What a minibinder needs to bind a transposase IS200-like domain

The surface this binder covers, on a transposase IS200-like domain-containing protein, consists of an exposed strand edge, a largely hydrophobic sheet face beside it, and a rim bearing positive charges. The 73-residue minibinder starts with its second strand along the edge and its first helix across the face.

Target sequence: MGVTLRTNANIAFQCAYHVVWCPKYRRKVIGGRMERRLKEIIVEVIEEKGAWLIEMETMPDHVHLLVEVDPQYGVHKLVKAIKGRSSRLLREEFPWLRSRLPSLWTNSYFVATVGGAPLSVIKRYVETQKDR

Starting binder sequence: DDDDDYKIRLEGIIRLGDYYMPIAIYADDDEDFKEAAELLVEYIKYIAKSLGYKKGVKIVLASDDYSLKIVFN

Here is the predicted structure of the unmutated complex.
Amino acid sequence: MGVTLRTNANIAFQCAYHVVWCPKYRRKVIGGRMERRLKEIIVEVIEEKGAWLIEMETMPDHVHLLVEVDPQYGVHKLVKAIKGRSSRLLREEFPWLRSRLPSLWTNSYFVATVGGAPLSVIKRYVETQKDR
Amino acid sequence: DDDDDYKIRLEGIIRLGDYYMPIAIYADDDEDFKEAAELLVEYIKYIAKSLGYKKGVKIVLASDDYSLKIVFN
Repeated sequence: MGVTLRTNANIAFQCAYHVVWCPKYRRKVIGGRMERRLKEIIVEVIEEKGAWLIEMETMPDHVHLLVEVDPQYGVHKLVKAIKGRSSRLLREEFPWLRSRLPSLWTNSYFVATVGGAPLSVIKRYVETQKDR
Repeated sequence: DDDDDYKIRLEGIIRLGDYYMPIAIYADDDEDFKEAAELLVEYIKYIAKSLGYKKGVKIVLASDDYSLKIVFN
């Protein structure tokens, strides 16, 4: 079973998270140039916060991230930074988002810890979201 | 200080045979909670099916004010 643990100075990291959130009303607004910008913003924030991107897929009506995060920083802070910056920048760069939605994202998300489940199963789930 | 922007916090552990996953849903109101919960249910059903788990399991995730039951066959 292909579970990969990140280690640092004999400390194993098991802080990989599957995070999912969606646009307000689960509206299908993620596509085209907006989708490309969203992915760029997500990568930029992840890098700035010292997290590690394992997998990312965007669907028209939701976002999947598989990330590793330092447990002291925490996935909550990372998600907050991503959603906040992406909402501000995308609404400015794509004004039609402001006319269609009162806010870009729901004020919600779910997170699941990637601990006991095989990573390959989770990666396949994320990868197959694009085929739908 | 805890950075807690969300009014609704549902935290728990989902167990599928020998696998367990700590999970959480964070939301500001019932409508946004429902959207995140539906996405979580879709994910759990996929993982359970991929692992060969075929019988529905009632999974109760509860906090003081909220619970989520997941039943699938």

Every structure and outcome here comes from computed predictions, not from measurement. Each design is made from, and compared with, the best so far, called the baseline. Residues belong to the binder unless marked as the target's.

1. Does combining p.Ala27Leu, p.Asp32Gln and p.Leu40Ile improve on the baseline? No, it is predicted to be a large step backward, with no reliable binding arrangement. In the baseline, strand residue Ala27 rests on target Ser108. From the helix, Leu40 touches target Phe110, while Asp32 forms a salt bridge with target Lys24 and a hydrogen bond to the backbone of target Asn107. Losing that charge or crowding the strand could each be responsible.

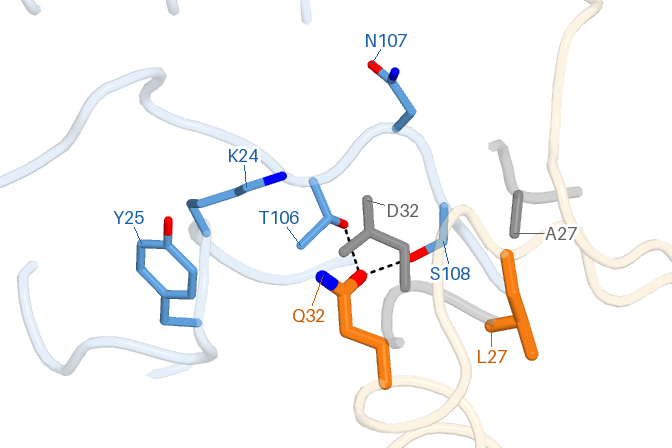
Mutations p.Asp32Gln and p.Ala27Leu near target Lys24, Asn107 and Ser108, with old side chains gray, new ones orange and target residues blue. Each close-up shows one of several predicted models, with close polar atoms joined by dashes; the text counts only contacts that most of the models share.

2. Do p.Ala24Trp, p.Tyr26Val and p.Ile47Leu make a better, worse or equivalent binder? About equivalent, by prediction, so the baseline stays. Strand positions 24 and 26 keep their backbone hydrogen bonds to target Val111 and Tyr109, which may explain the tolerance. Trp24 adds packing against target Tyr17, His76 and Val111, but binder Tyr6 leaves that histidine. Helix position 47 remains marginal.

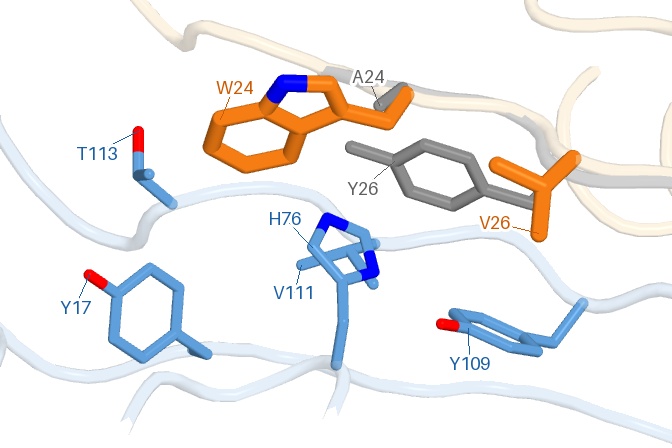
Mutations p.Ala24Trp and p.Tyr26Val with target Tyr17, His76, Tyr109 and Val111.

3. Do p.Asp3Glu, p.Tyr19Leu and p.Pro22Ala damage binding? They don't; predicted binding is stable, and the baseline stands. Loop position 3 gives up its bonds to target His76 and Lys80, while Leu19 on the strand adds contact with target Ala117. Ala22 pairs with the backbone of target Thr113 as proline does, suggesting that the ring is dispensable.

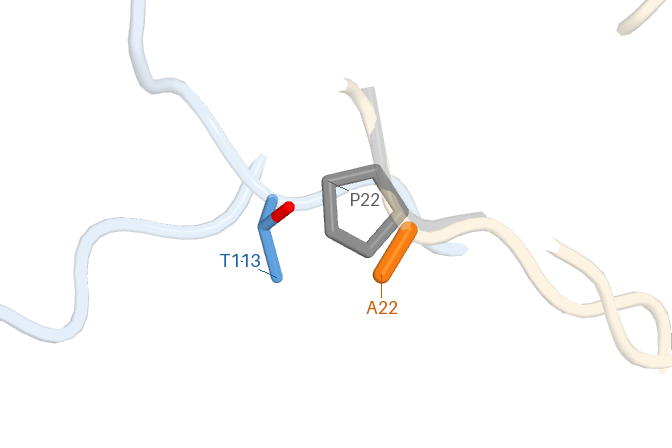
Mutation p.Pro22Ala beside target Thr113.

4. Are p.Tyr46Ala and p.Leu51Ile a pair to keep or toss? Keep; predicted binding improves, and this becomes the baseline. On the helix, Ala46 still touches target Tyr125, and position 51 moves from target Pro118 to Val121. Binder Leu39 also gains contact with target Trp21. A smaller residue may let the helix settle more comfortably, though neither mutation is tested alone.

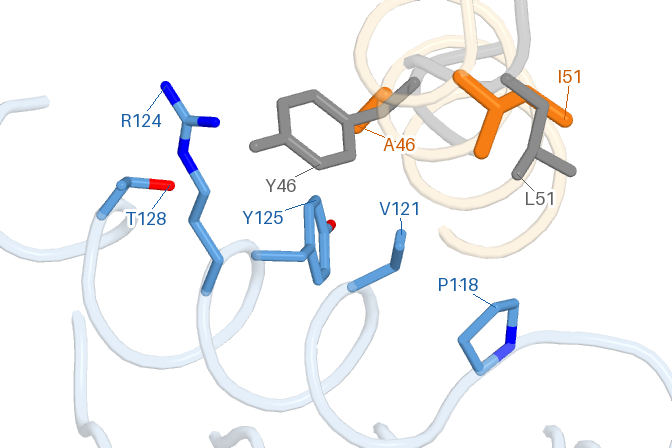
Mutations p.Tyr46Ala and p.Leu51Ile with target Pro118, Val121 and Tyr125.

5. Do p.Ile23His, p.Asp32Leu and p.Leu40Phe hurt binding? Yes, they are predicted to hurt it badly, and the binder cannot be placed with confidence. Histidine brings polarity where Ile23 meets target Ala112, leucine cannot reproduce the salt bridge to target Lys24, and phenylalanine adds bulk against target Phe110. Any of these could contribute.

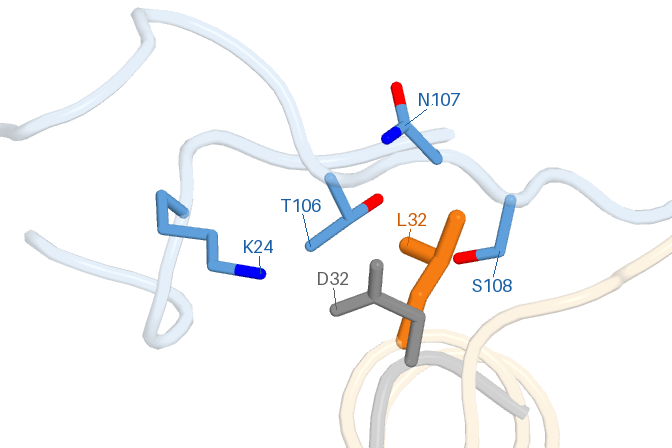
Mutation p.Asp32Leu, laid onto the earlier design's pose, near target Lys24, Thr106 and Asn107.

6. Is p.Tyr6Asn with p.Ala27Tyr a gain, a loss or neutral? A large predicted loss. Loop residue Tyr6 lies against target Asn107 and Tyr109, whereas Asn6 holds no lasting contact. Tyr27 still touches target Ser108, but neighboring Asp28 loses its backbone pairing with target Asn107. Hydrogen bonds appearing elsewhere apparently fail to compensate.

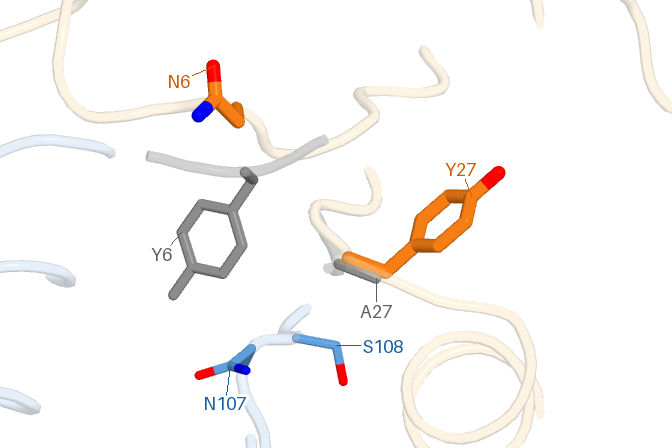
Mutations p.Tyr6Asn and p.Ala27Tyr near target Asn107 and Ser108, with the old binder laid onto the new pose.

7. Is p.Tyr6Asn with p.Ala27His an improvement over the baseline? No, predicted binding falls sharply. Asn6 only grazes target His76, and although His27 meets target Ser108, the backbone bond from Asp28 to target Asn107 again disappears. A ring at position 27 may pry the strand's end away, but the shared loss of Tyr6 could also explain both results.

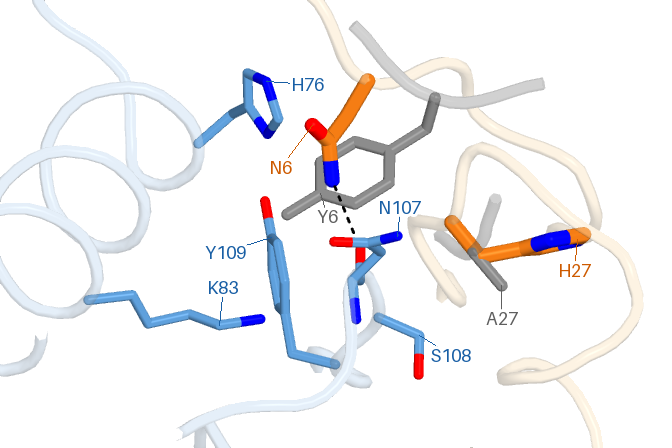
Mutations p.Tyr6Asn and p.Ala27His with target His76, Asn107, Ser108 and Tyr109.

8. Is the binder better, worse or equivalent with p.Asp2Glu, p.Tyr6Lys and p.Leu39Ile? Far worse in the prediction, with no dependable complex. Loop residue Asp2 has no steady contact to lose, but helix residue Leu39 nestles among target Val20, Trp21, Cys22, Arg26, His62 and Phe110. Isoleucine branches closer to the backbone and may fit poorly there, while Lys6 replaces an aromatic contact with a positive charge.

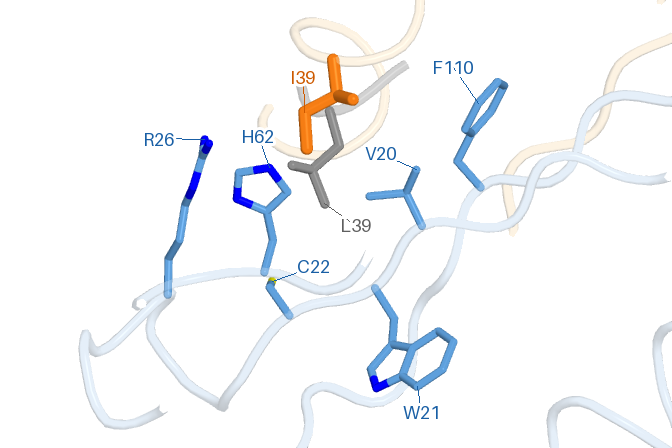
Mutation p.Leu39Ile among target Val20, Trp21, Cys22, Arg26, His62 and Phe110.

9. Does p.Ala27Ile with p.Glu42Lys damage binding? It does; predicted binding suffers greatly, and the binder's placement becomes uncertain. Helix residue Glu42 forms a salt bridge with target Arg26, so lysine probably turns attraction into repulsion. Isoleucine may also crowd target Ser108, where alanine needs room for only a methyl group.

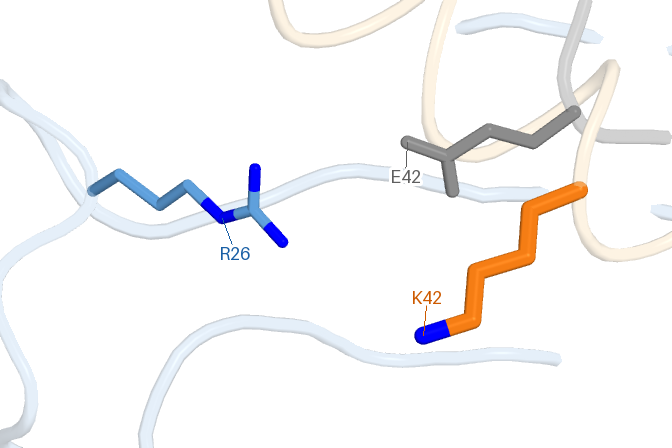
Mutation p.Glu42Lys beside target Arg26.

10. Should p.Asp2Leu, p.Ala27Met and p.Asp32Gln be kept or tossed? Tossed; predicted binding is much worse, and no convincing complex emerges. Methionine is flexible but still needs more space than alanine beside target Ser108. Glutamine can form hydrogen bonds but offers target Lys24 no countercharge. As in design 1, these effects cannot be separated.

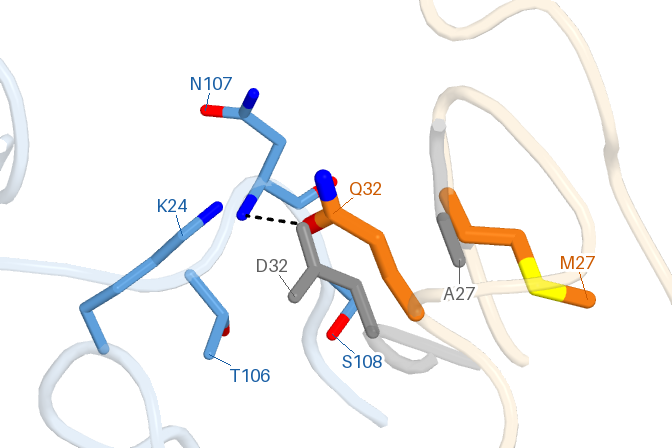
Mutations p.Asp32Gln and p.Ala27Met with target Lys24, Thr106, Asn107 and Ser108.

11. Do p.Glu31Arg and p.Leu39Lys hurt binding? Yes, severely, according to a prediction that finds no secure position for the binder. Helix residue Glu31 merely brushes target Tyr25, whereas Leu39 fills the largely nonpolar site around target Val20 and Phe110. Burying lysine there is probably costly, and both mutations add positive charge near target Lys24 and Arg26.

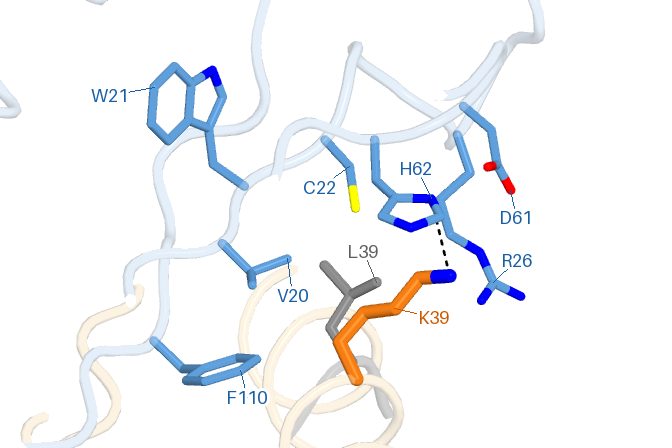
Mutation p.Leu39Lys among target Val20, Arg26, Asp61, His62 and Phe110.

12. Do p.Met21Phe and p.Ala24Tyr count as a gain, a loss or neutral? A predicted loss. On the strand, Phe21 lies against target Ala117, where methionine hardly engages the target. Tyr24 keeps its backbone bond to target Val111 and adds packing, while Tyr26 reaches target His76. These added contacts do not explain the decline.

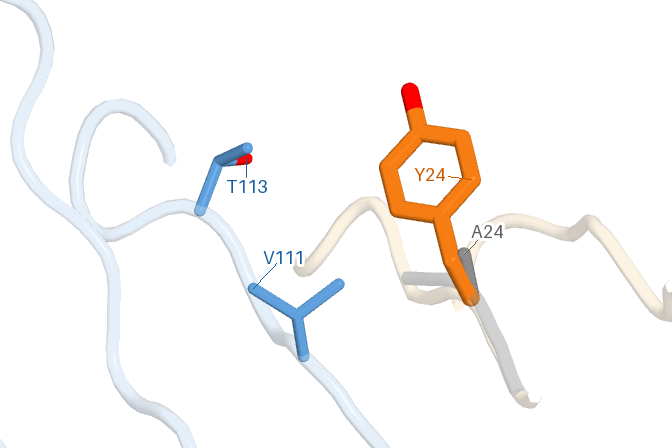
Mutation p.Ala24Tyr beside target Val111 and Thr113.

13. Do p.Ile23Pro, p.Tyr26His and p.Glu42His improve on the baseline? No, they are a major predicted setback, leaving no trustworthy binding arrangement. Ile23 and Tyr26 rest on target Ala112 and Tyr109 from the pairing strand. Proline lacks a backbone amide hydrogen and may distort that strand, while the mostly neutral histidine at position 42 cannot replace the salt bridge to target Arg26.

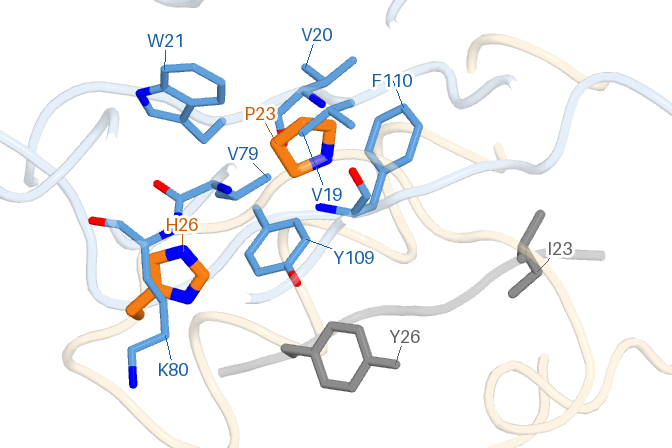
Mutations p.Tyr26His and p.Ile23Pro, laid onto the earlier design's pose, with target Val20, Lys80, Tyr109 and Phe110.

14. Do p.Tyr20Ser, p.Glu35Leu and p.Ala62Lys give a better, worse or equivalent binder? A better one, by prediction, and all three enter the baseline. On the helix, Glu35 only skims target Cys22, Tyr25 and Arg26, whereas Leu35 packs against them. This nonpolar contact is a plausible but unproven cause, since Ser20 loses a backbone bond to target Gly116 and Lys62, on the third strand, makes no steady contact.

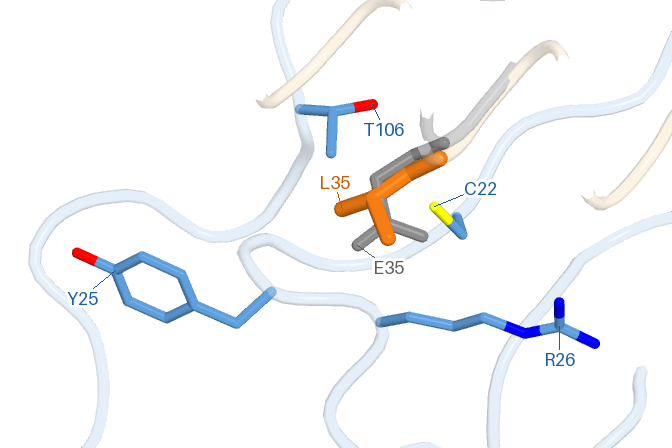
Mutation p.Glu35Leu with target Cys22, Tyr25 and Arg26.

15. Is binding damaged by p.Asp4Leu, p.Asp32Thr and p.Leu39Thr? It is; predicted binding suffers heavily, and the binder shifts on the target. Loop position 4 loses its salt bridge to target Lys80, and position 32 its bridge to target Lys24. The smaller, more polar Thr39 retains only target Phe110 from leucine's site. Asp28 also loses backbone pairing with target Asn107, consistent with several anchors loosening together.

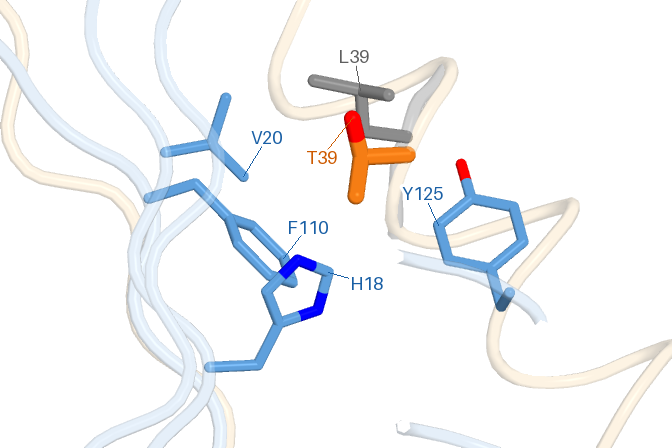
Mutation p.Leu39Thr near target His18, Val20 and Phe110, with the old binder laid onto the new pose.

16. Are p.Asp2Ala, p.Met21Gln and p.Leu35Pro mutations to keep or toss? Keep; predicted binding improves, making this the baseline. Gln21 rests on target Ala112 and hydrogen-bonds to the backbone of target Thr113, while Ala2 just grazes target His76. Pro35 keeps only target Cys22 among leucine's partners, but nearby Glu31 gains a salt bridge to target Lys24. Proline often disrupts helices, yet may be tolerated this near the helix's start. The new polar bonds may outweigh the lost packing.

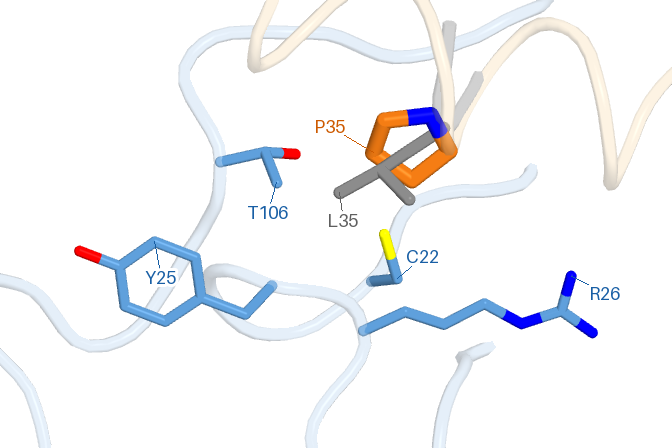
Mutation p.Leu35Pro with target Cys22, Tyr25 and Arg26.

17. Do p.Asp3Glu, p.Ala24Gly and p.Tyr43Phe hurt binding? Yes, they are predicted to hurt it. Position 3 has no steady contact either way, and Gly24 keeps its backbone bond to target Val111. On the helix, Phe43 retains target His18, Phe110, Ala112 and Tyr125 and adds target Ile122. The contacts leave the decline unexplained, though glycine may make the strand too flexible, or the tyrosine hydroxyl may matter.

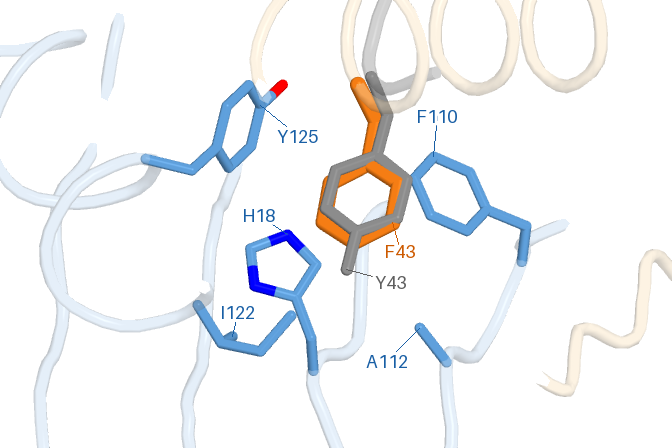
Mutation p.Tyr43Phe among target His18, Phe110, Ala112, Ile122 and Tyr125.

The best overall is design 16, predicted to bind far better than the start, with a confidently modelled interface. It carries p.Asp2Ala, p.Tyr20Ser, p.Met21Gln, p.Glu35Pro (by way of leucine), p.Tyr46Ala, p.Leu51Ile and p.Ala62Lys.

Final binder sequence: DADDDYKIRLEGIIRLGDYSQPIAIYADDDEDFKPAAELLVEYIKAIAKSIGYKKGVKIVLKSDDYSLKIVFN

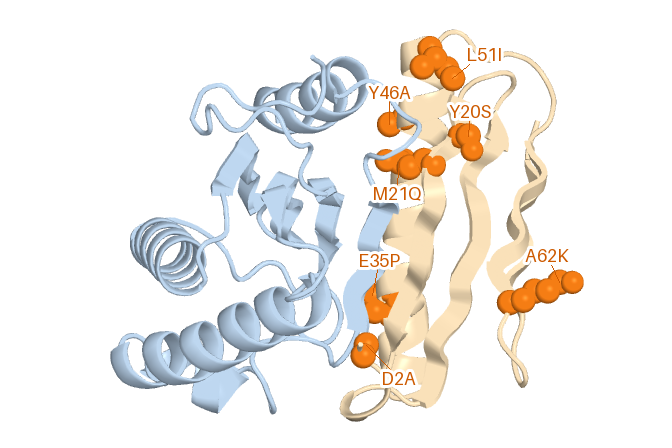
The whole final complex, with the target pale blue, the binder pale orange and side chains that differ from the start as orange spheres.

The predictions favor a binder whose backbone at positions 22, 24, 26 and 28 pairs with target Thr113, Val111, Tyr109 and Asn107. Some side chains along this strand can vary, but a small alanine appears preferred at 27, against target Ser108. The helix covers the face around target Phe110 with leucines at 39 and 40 and tyrosine at 43, and an aromatic residue at loop position 6 lies against target Tyr109. Acids suit the rim: Glu31 and Asp32 meet target Lys24, Glu38 and Glu42 meet target Arg26, and Asp5 meets target Lys80.

Predicted gains come around this core, in designs that include a hydrogen-bonding glutamine at 21, leucine or proline at 35, and alanine at 46 with isoleucine at 51. The predictions disfavor designs that enlarge Ala27, replace Tyr6 or Leu39, remove the acid at 32 or 42, or put proline at 23 or glycine at 24. Because every mutation is tried alongside others, these preferences are inferences, best supported where the same pattern recurs, at positions 27, 32 and 39.